Q: The target is a coenzyme Q-binding protein COQ10 START domain-containing protein from a candidate division Zixibacteria bacterium.

Target sequence: MTTITQSSSSNPGITAIHRTSCTSGRYCAGTHEEGKQMPTFEQVTYIERDIQTVFNFHLDLNNLLKISPDDANLQIFHAPEKIEQGSRIGLFVKIGPITTTMETVVEILQPPHKFVDRQIGGFFAKWVHTHLFEKVTRNKTKLTDRIEYSLPGGVFTNVVGGGIAQRKIEEMFRHRAERTKKLLEKESD

Starting minibinder: SDPLRYLVELMRILNKVIDPDNLKEGLAELEKIKEKFKDYPEIQRLIKKIERMIRDQLRGGGDEESDEEFVKAVLRLQDAVADIFSEFLAQQ

Folding the sequences together gives this model.
């Protein structure tokens, strides 16, 4: 059984869909592992800025800090001066009750349209974040954030509960999108 | 710096013990890293508590109540590490 949660922020330029895990042991989209759940979160944000500016904004780690919610307590313990394909980034982050490191690699970097980062160490069993940038007009960009993730099995998932991670992912990306629009659209005006 | 490195390393070990398949490896790593935190008695106490709980799990002593206690202990140690980490960054 697949559960789909769709939400919109108070900002009409942000639309999100969170597909929850299948529970029947039948086919789970995007995986060959029988019975494993692979939730996906997808958020579309329309930003009134040119595609190159929007893309470059998201490659600057200082901007990641500016757009992250305060309760994520996000801190960088490792990063290169410039983000390139293969770059590794280490973050200290709070996700609900869980305080952890999250270490990622930039697996794909295709300016100004796409980049993908994948967790190589952290709380999740799997985390792949795809950023897609599409030009709508000269001064309007469609950003798609797609998160493919799975939670670790065992006692932590049973005690903490997967719903907390789902809600915190939704809250984090909504906050990031709202802040990004605020920062980028005010500069253009 | 050396203190931030050990804090990150301890957090990486704690991430490992989230997966029960890594409990033996995580236990060995906790035993080694504990010596780096001699000057932090609360960290030492929490590591020793978690080591004991891992040993109990490896002997087949797990149940719902002990699982909840293990998760709470790991979360408390993660929070303690985060507090120290934030203090070091604030001093920069």
């Amino acid at each position: 059984m697949t559960t789909i949660t769709q939400s919109s922020s108070s900002n009409p330029g942000i639309t999100a869909i969170h597909r929850t895990s299948c529970t029947s042991g039948r086919y789970c989209a995007g995986t060959h592992e029988e019975g494993k759940q692979m939730p996906t979160f997808e958020q579309v944000t329309y930003i009134e800025r040119d595609i190159q500016t929007v893309f470059n904004f998201h490659l600057d780690l200082n901007n990641l800090l500016k757009i992250s919610p305060d309760d994520a307590n996000l801190q960088i313990f490792h990063a290169p001066e410039k983000i390139e394909q293969g770059s590794r980034i280490g973050l200290f982050v709070k996700i609900g009750p869980i305080t952890t490191t999250m270490e990622t690699v930039v697996e794909i970097l295709q300016p100004p349209h796409k980049f993908v980062d994948r967790q190589i160490g952290g709380f999740f069993a799997k985390w792949v974040h795809t950023h897609l940038f599409e030009k709508v007009t000269r001064n309007k960009t469609k950003l798609t954030d797609r998160i493919e993730y799975s939670l670790p099995g065992g006692v932590f998932t049973n005690v903490v509960g997967g719903g907390i991670a789902q809600r915190k992912i939704e809250e984090m990306f909504r906050h990031r999108a709202e802040r990004t629009k605020k920062l980028l659209e005010k500069e253009s005006d | 710096s050396d203190p931030l490195r050990y804090l990150v390393e301890l957090m990486r070990i704690l991430n490992k013990v989230i997966d029960p398949d890594n409990l033996k490896e995580g236990l060995a790593e906790l035993e080694k890293i504990k010596e780096k935190f001699k000057d932090y008695p609360e960290i030492q106490r929490l590591i020793k508590k978690i080591e004991r709980m891992i040993r109990d799990q490896l002997r087949g002593g797990g149940d719902e109540e002990s699982d909840e206690e293990f998760v709470k202990a790991v979360l408390r140690l993660q929070d303690a590490v985060a507090d120290i980490f934030s203090e070091f960054l604030a001093q920069q």

A: All structures and binding effects here come from computational prediction, not laboratory measurement.

Q: What does F85Y do in the first round?

A: It is predicted to be helpful and becomes the reference. Binder Tyr85, in helix 4, rests against target Gln75 and Phe92 just as phenylalanine does, so its local contacts don't explain the gain. Elsewhere, binder Glu64 and Glu68 gain hydrogen bonds to target Asn158, while binder Phe70, Val71 and Val74 lose some hydrophobic packing.

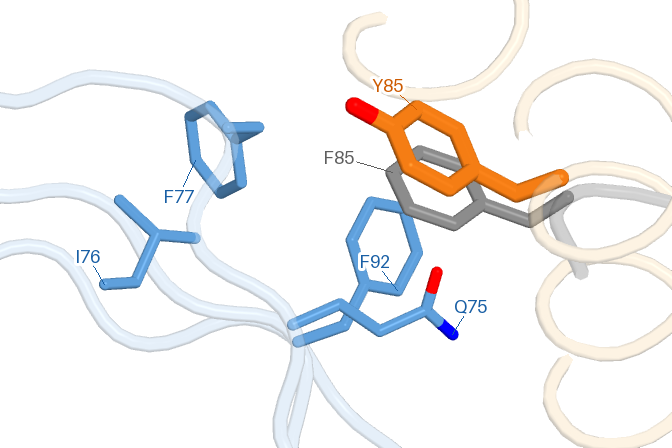
F85Y near target Gln75, Phe77 and Phe92, with the old side chain gray, the new one orange and target residues blue. Here and below, any dashes link polar atoms that lie close in one sampled model; the text follows the consensus of the predictions, so the two can differ.

Q: How does R12K+S86F fare?

A: It is predicted to bind far worse and is dropped. In the reference, binder Arg12 in helix 1 forms a salt bridge with target Glu103, and Ser86 in helix 4 hydrogen-bonds to target Gln75. The variant has no reliable placement. Lysine keeps the charge, whereas phenylalanine replaces a hydroxyl with a bulky ring, making S86F the likelier cause, though neither mutation is isolated.

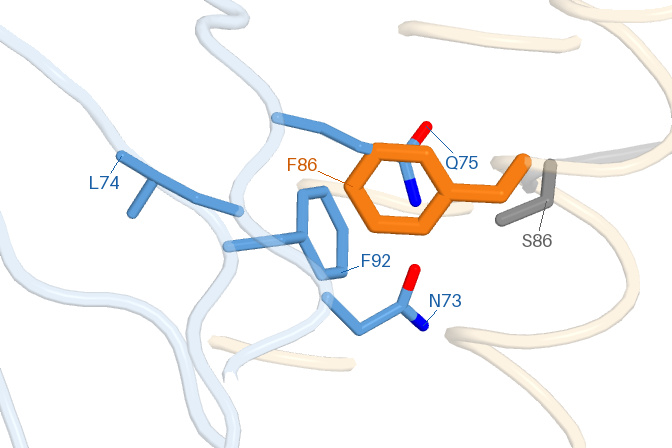
S86F laid onto the reference pose, near target Gln75 and Phe92.

Q: And V8A?

A: Predicted affinity decreases, so valine stays. From helix 1, binder Val8 reaches target Phe77 and Phe92, but alanine reaches only Phe77. The two lost methyl groups probably help cover this aromatic patch.

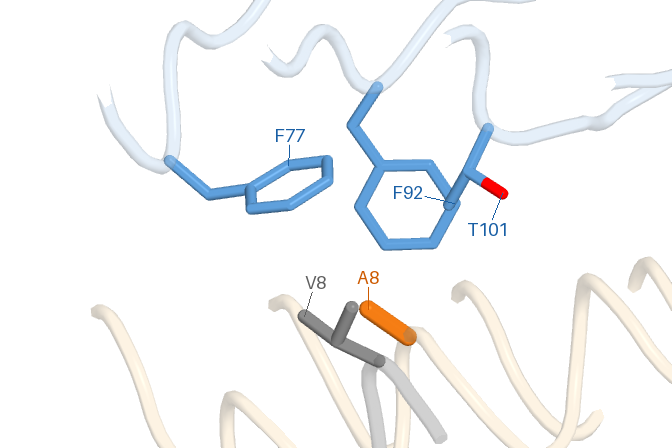
V8A near target Phe77 and Phe92.

Q: What about L75V?

A: It is predicted to bind more weakly and is set aside. Binder Leu75, in helix 4, lightly brushes target Pro97, Ile98, Val159 and Val160. The shorter valine grazes only Pro97, suggesting that even loose hydrophobic contacts reward leucine's reach.

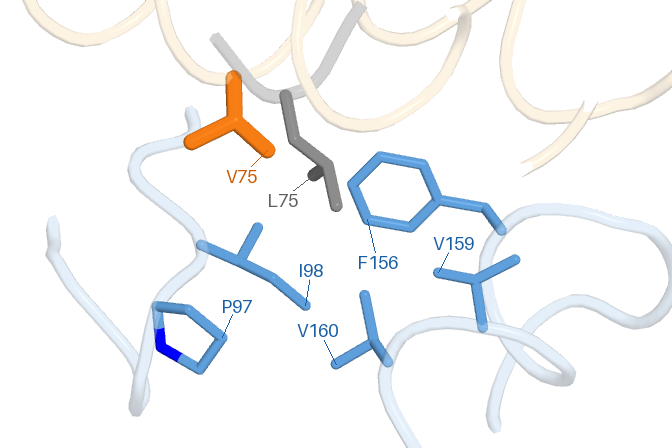
L75V near target Pro97, Ile98, Val159 and Val160.

Q: What happens with D79L?

A: It is predicted to be very harmful, and the reference stands. Binder Asp79, in helix 4, makes a salt bridge with target Lys94 and a hydrogen bond to target Thr99. Leucine can supply neither, which may be why no dependable pose emerges.

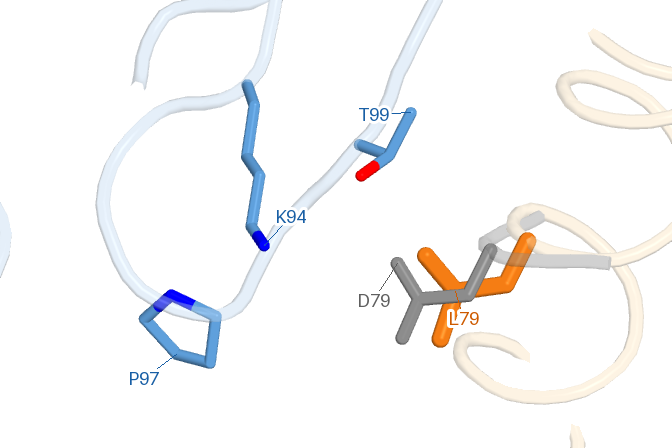
D79L near target Lys94 and Thr99.

Q: And M11F+D79S?

A: The pair is predicted to bind worse and is not kept. Binder Met11, in helix 1, lies against target Phe92, Thr100 and Thr101, and phenylalanine adds Thr99. Binder Leu75 and Ala82 also gain packing. Ser79, however, only skims target Pro97 and Thr99, without the salt bridge or hydrogen bond. That loss plausibly outweighs the added packing, but the effect of Phe11 alone is unknown.

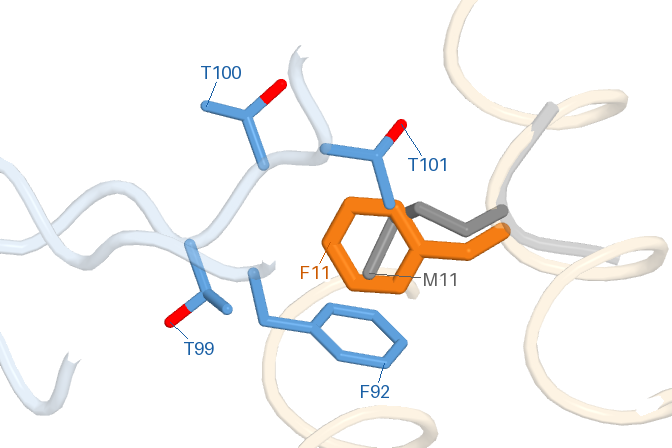
M11F near target Phe92, Thr99, Thr100 and Thr101.

Q: What comes of E64A+E68D?

A: Predicted affinity decreases sharply, so both glutamates stay. These helix 4 residues hydrogen-bond to target Asn158, and binder Glu68 also leans on target Val155 and Val159. The variant cannot be positioned with confidence. Alanine removes a polar group and aspartate shortens the reach, so either could contribute.

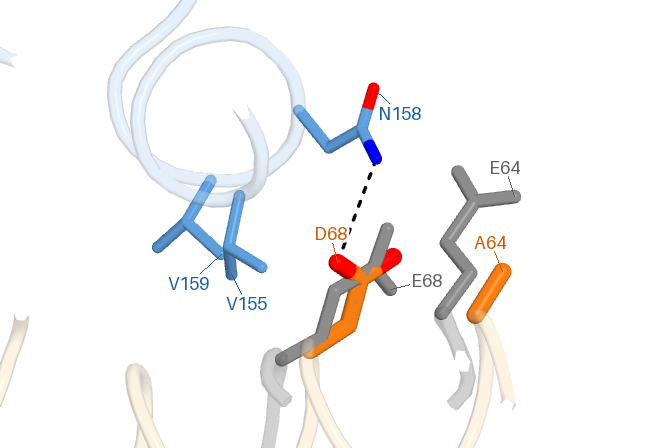
E64A+E68D near target Val155, Asn158 and Val159.

Q: How about Q78H?

A: It is predicted to be harmful and is discarded. Binder Gln78, in helix 4, sits against target Thr99, and histidine touches Thr100 as well. Binder Arg12 gains packing on target Glu103, but binder Glu68 loses its hold on target Asn158. The stiffer ring may shift how the binder sits.

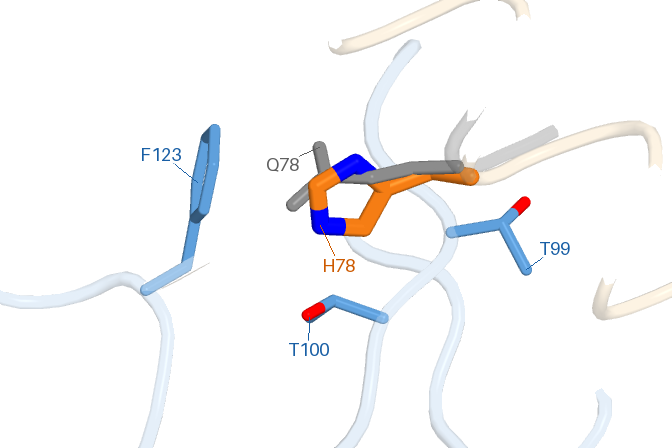
Q78H near target Thr99, Thr100 and Phe123, with the old binder laid onto the new pose.

Q: What does N15S+E68Q do?

A: It is predicted to bind more weakly, leaving the reference unchanged. Binder Asn15, in helix 1, hydrogen-bonds to target Thr100 and Thr101 and touches Gly122, while the shorter serine hardly reaches Thr100. Binder Gln68 keeps target Val155 and Val159 but loses Asn158. Both positions give up hydrogen bonds, so the cost can't be assigned to one.

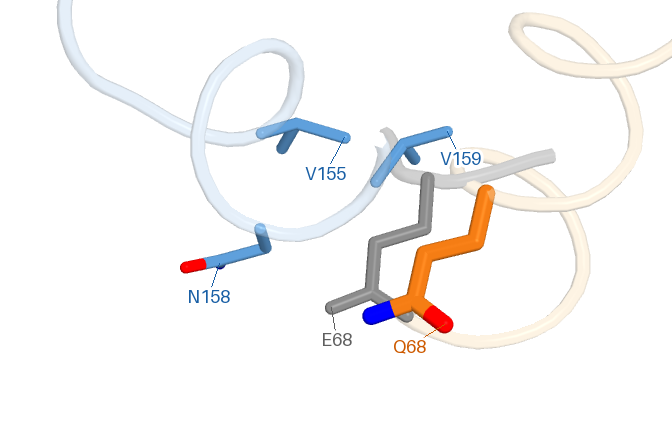
E68Q near target Val155, Asn158 and Val159.

Q: And R12Q?

A: It is predicted to be harmless but brings no gain, so arginine stays. The salt bridge to target Glu103 disappears, and binder Gln12 only brushes target Phe77 and Thr101. The bridge apparently adds little, as often happens when water competes for the charges.

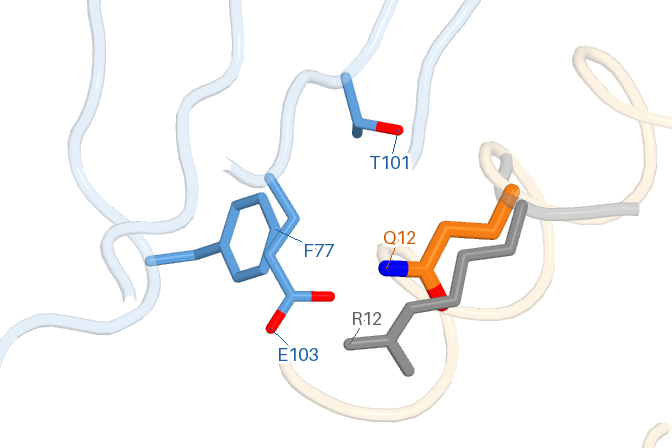
R12Q near target Phe77, Thr101 and Glu103.

Q: What is the effect of K72Q?

A: Predicted affinity is about the same, and the mutation is not adopted. Binder residue 72, in helix 4, rests on target Val159 either way. The contact probably uses the side chain's carbon stem and has no need of a charge.

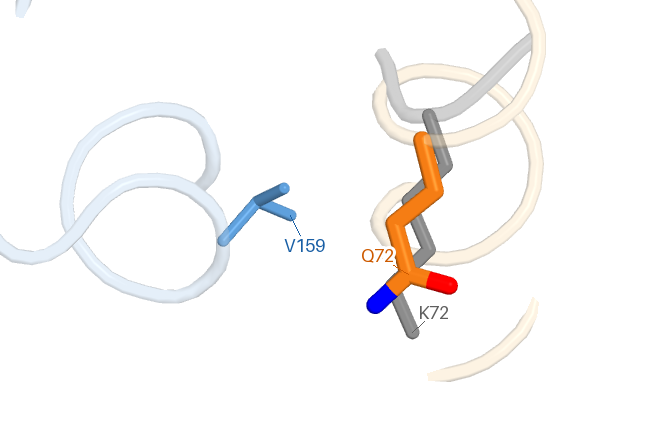
K72Q beside target Val159.

Q: What about I18D?

A: It is predicted to bind far more weakly and is dropped. Binder Ile18, in helix 1, nestles against target Pro152, with Phe123 and Phe156 nearby. Aspartate yields no trustworthy pose, probably because shielding a charge from water in such nonpolar surroundings is costly.

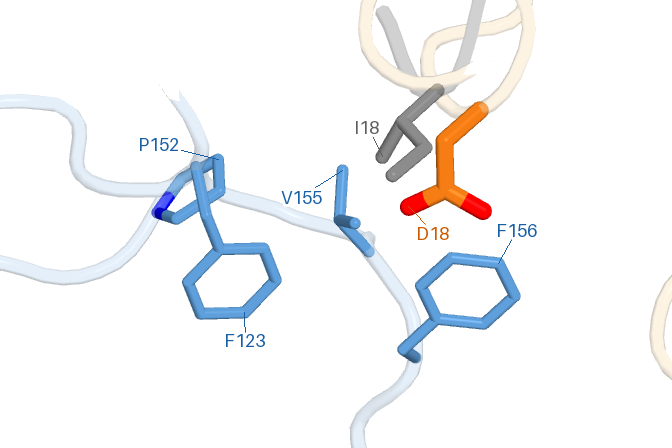
I18D near target Phe123, Pro152, Val155 and Phe156.

Q: How does R12A fare?

A: It too leaves the reference in place, being predicted to be harmless. Binder Ala12 loses target Glu103 and just grazes Thr101. With both glutamine and alanine tolerated, the bridge looks dispensable, which adds to the suspicion on S86F in the second round.

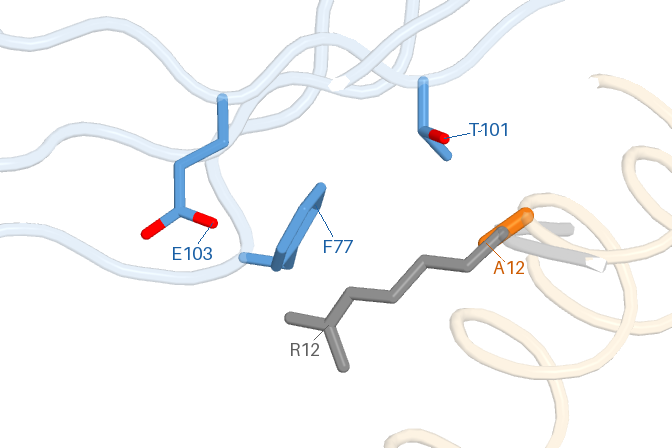
R12A near target Phe77, Thr101 and Glu103.

Q: And V71E?

A: It is predicted to be strongly harmful, so valine remains. Binder Val71, in helix 4, meets target Val159 on a hydrophobic helix that also carries Val155 and Phe156. The glutamate variant has no credible placement, suggesting that this surface is a poor home for a carboxylate pointed into it.

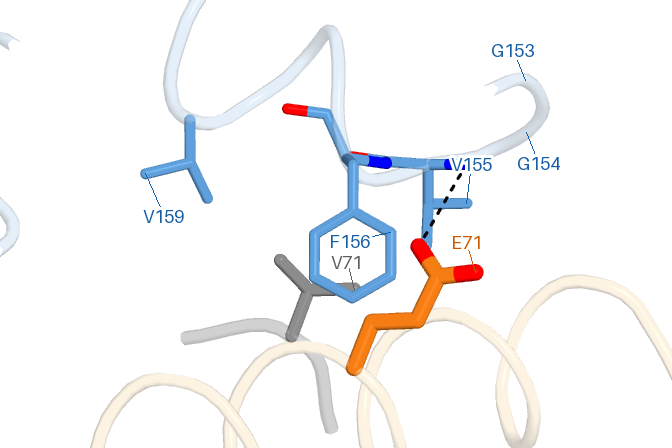
V71E near target Val155, Phe156 and Val159.

Q: What happens with L89R?

A: Predicted affinity increases greatly, and this design, carrying F85Y+L89R, becomes the reference. Binder Leu89, late in helix 4, scarcely contacts target Gln75. Arginine reaches farther and hydrogen-bonds to the backbone of target Ile76. A long donor probably suits the exposed backbone of this strand better than a nonpolar group does.

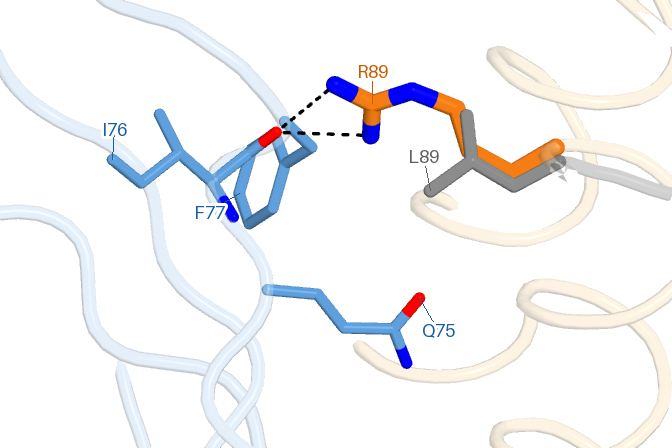
L89R near target Gln75, Ile76 and Phe77.

Q: What about M11Q+Q78M?

A: The pair is predicted to bind much worse and is not carried forward. Binder Gln11 keeps target Phe92 and Thr101 but loses methionine's contacts with Thr99 and Thr100. Binder residue 78 moves from target Thr99 to Thr100. Both thus let go of Thr99, and exchanging their polar and nonpolar characters may mismatch this strand, though their effects can't be separated.

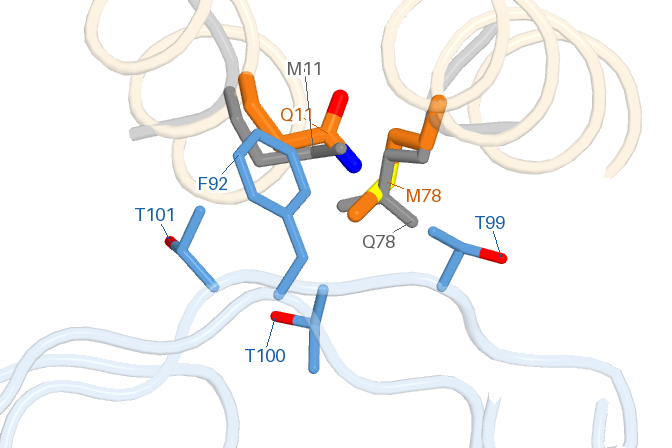
M11Q+Q78M near target Phe92, Thr99, Thr100 and Thr101.

Q: And I84R+F88V?

A: It is predicted to bind more tightly and becomes the reference. Neither helix 4 position touches the target consistently, before or after, so any effect is presumably indirect. Binder Asn15, Ile18 and Leu75 gain packing on target Gly122, Pro152 and Ile98, respectively. Binder Glu64 and Glu68 lose their hydrogen bonds to target Asn158, and Glu68 also leaves Val155. Neither mutation can be credited alone.

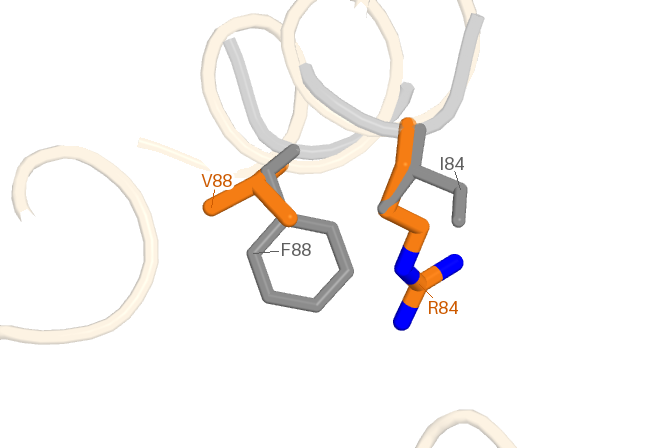
I84R+F88V, with no target residue close enough to be drawn.

Q: Which design is best overall?

A: The one carrying I84R+F85Y+F88V+L89R: SDPLRYLVELMRILNKVIDPDNLKEGLAELEKIKEKFKDYPEIQRLIKKIERMIRDQLRGGGDEESDEEFVKAVLRLQDAVADRYSEVRAQQ

It is predicted to bind far better than the start, with a confidently modelled interface. The Arg89 hydrogen bond does not appear among its contacts, however, so that explanation for L89R remains tentative.

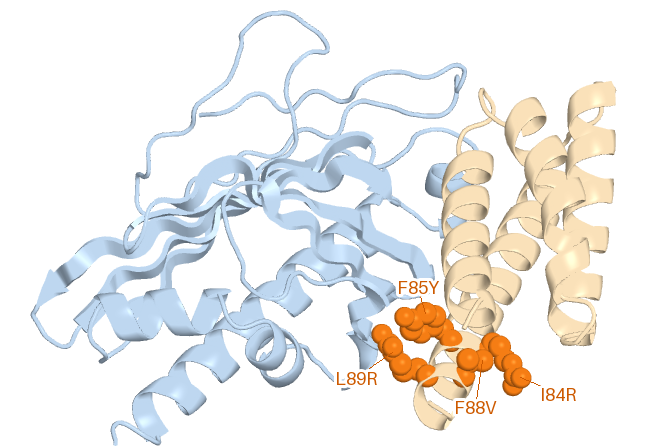
The final complex, with the target pale blue, the binder pale orange and the changed side chains as orange spheres.

Q: What does this target want from a binder?

A: The predictions favor hydrophobic coverage of two patches by helices 1 and 4. Binder Val8, Met11 and Tyr85 cover the area around target Phe77 and Phe92. Binder Ile18, Val71 and Leu75 cover target Ile98, Pro152, Phe156 and Val159.

They also favor keeping the polar partners: binder Asn15 for target Thr100 and Thr101, Gln78 for Thr99, Asp79 for Lys94 and Thr99, and Ser86 for Gln75. The evidence for Met11, Asn15 and Ser86 comes only from paired mutations. Arginine is preferred over leucine at binder position 89, while positions 12 and 72 need no charge.

The changes to avoid are acidic residues at binder positions 18 and 71, smaller side chains at 8 and 75, histidine at 78, loss of the carboxylate at 79, shortening both 64 and 68, and probably a bulky ring at 86.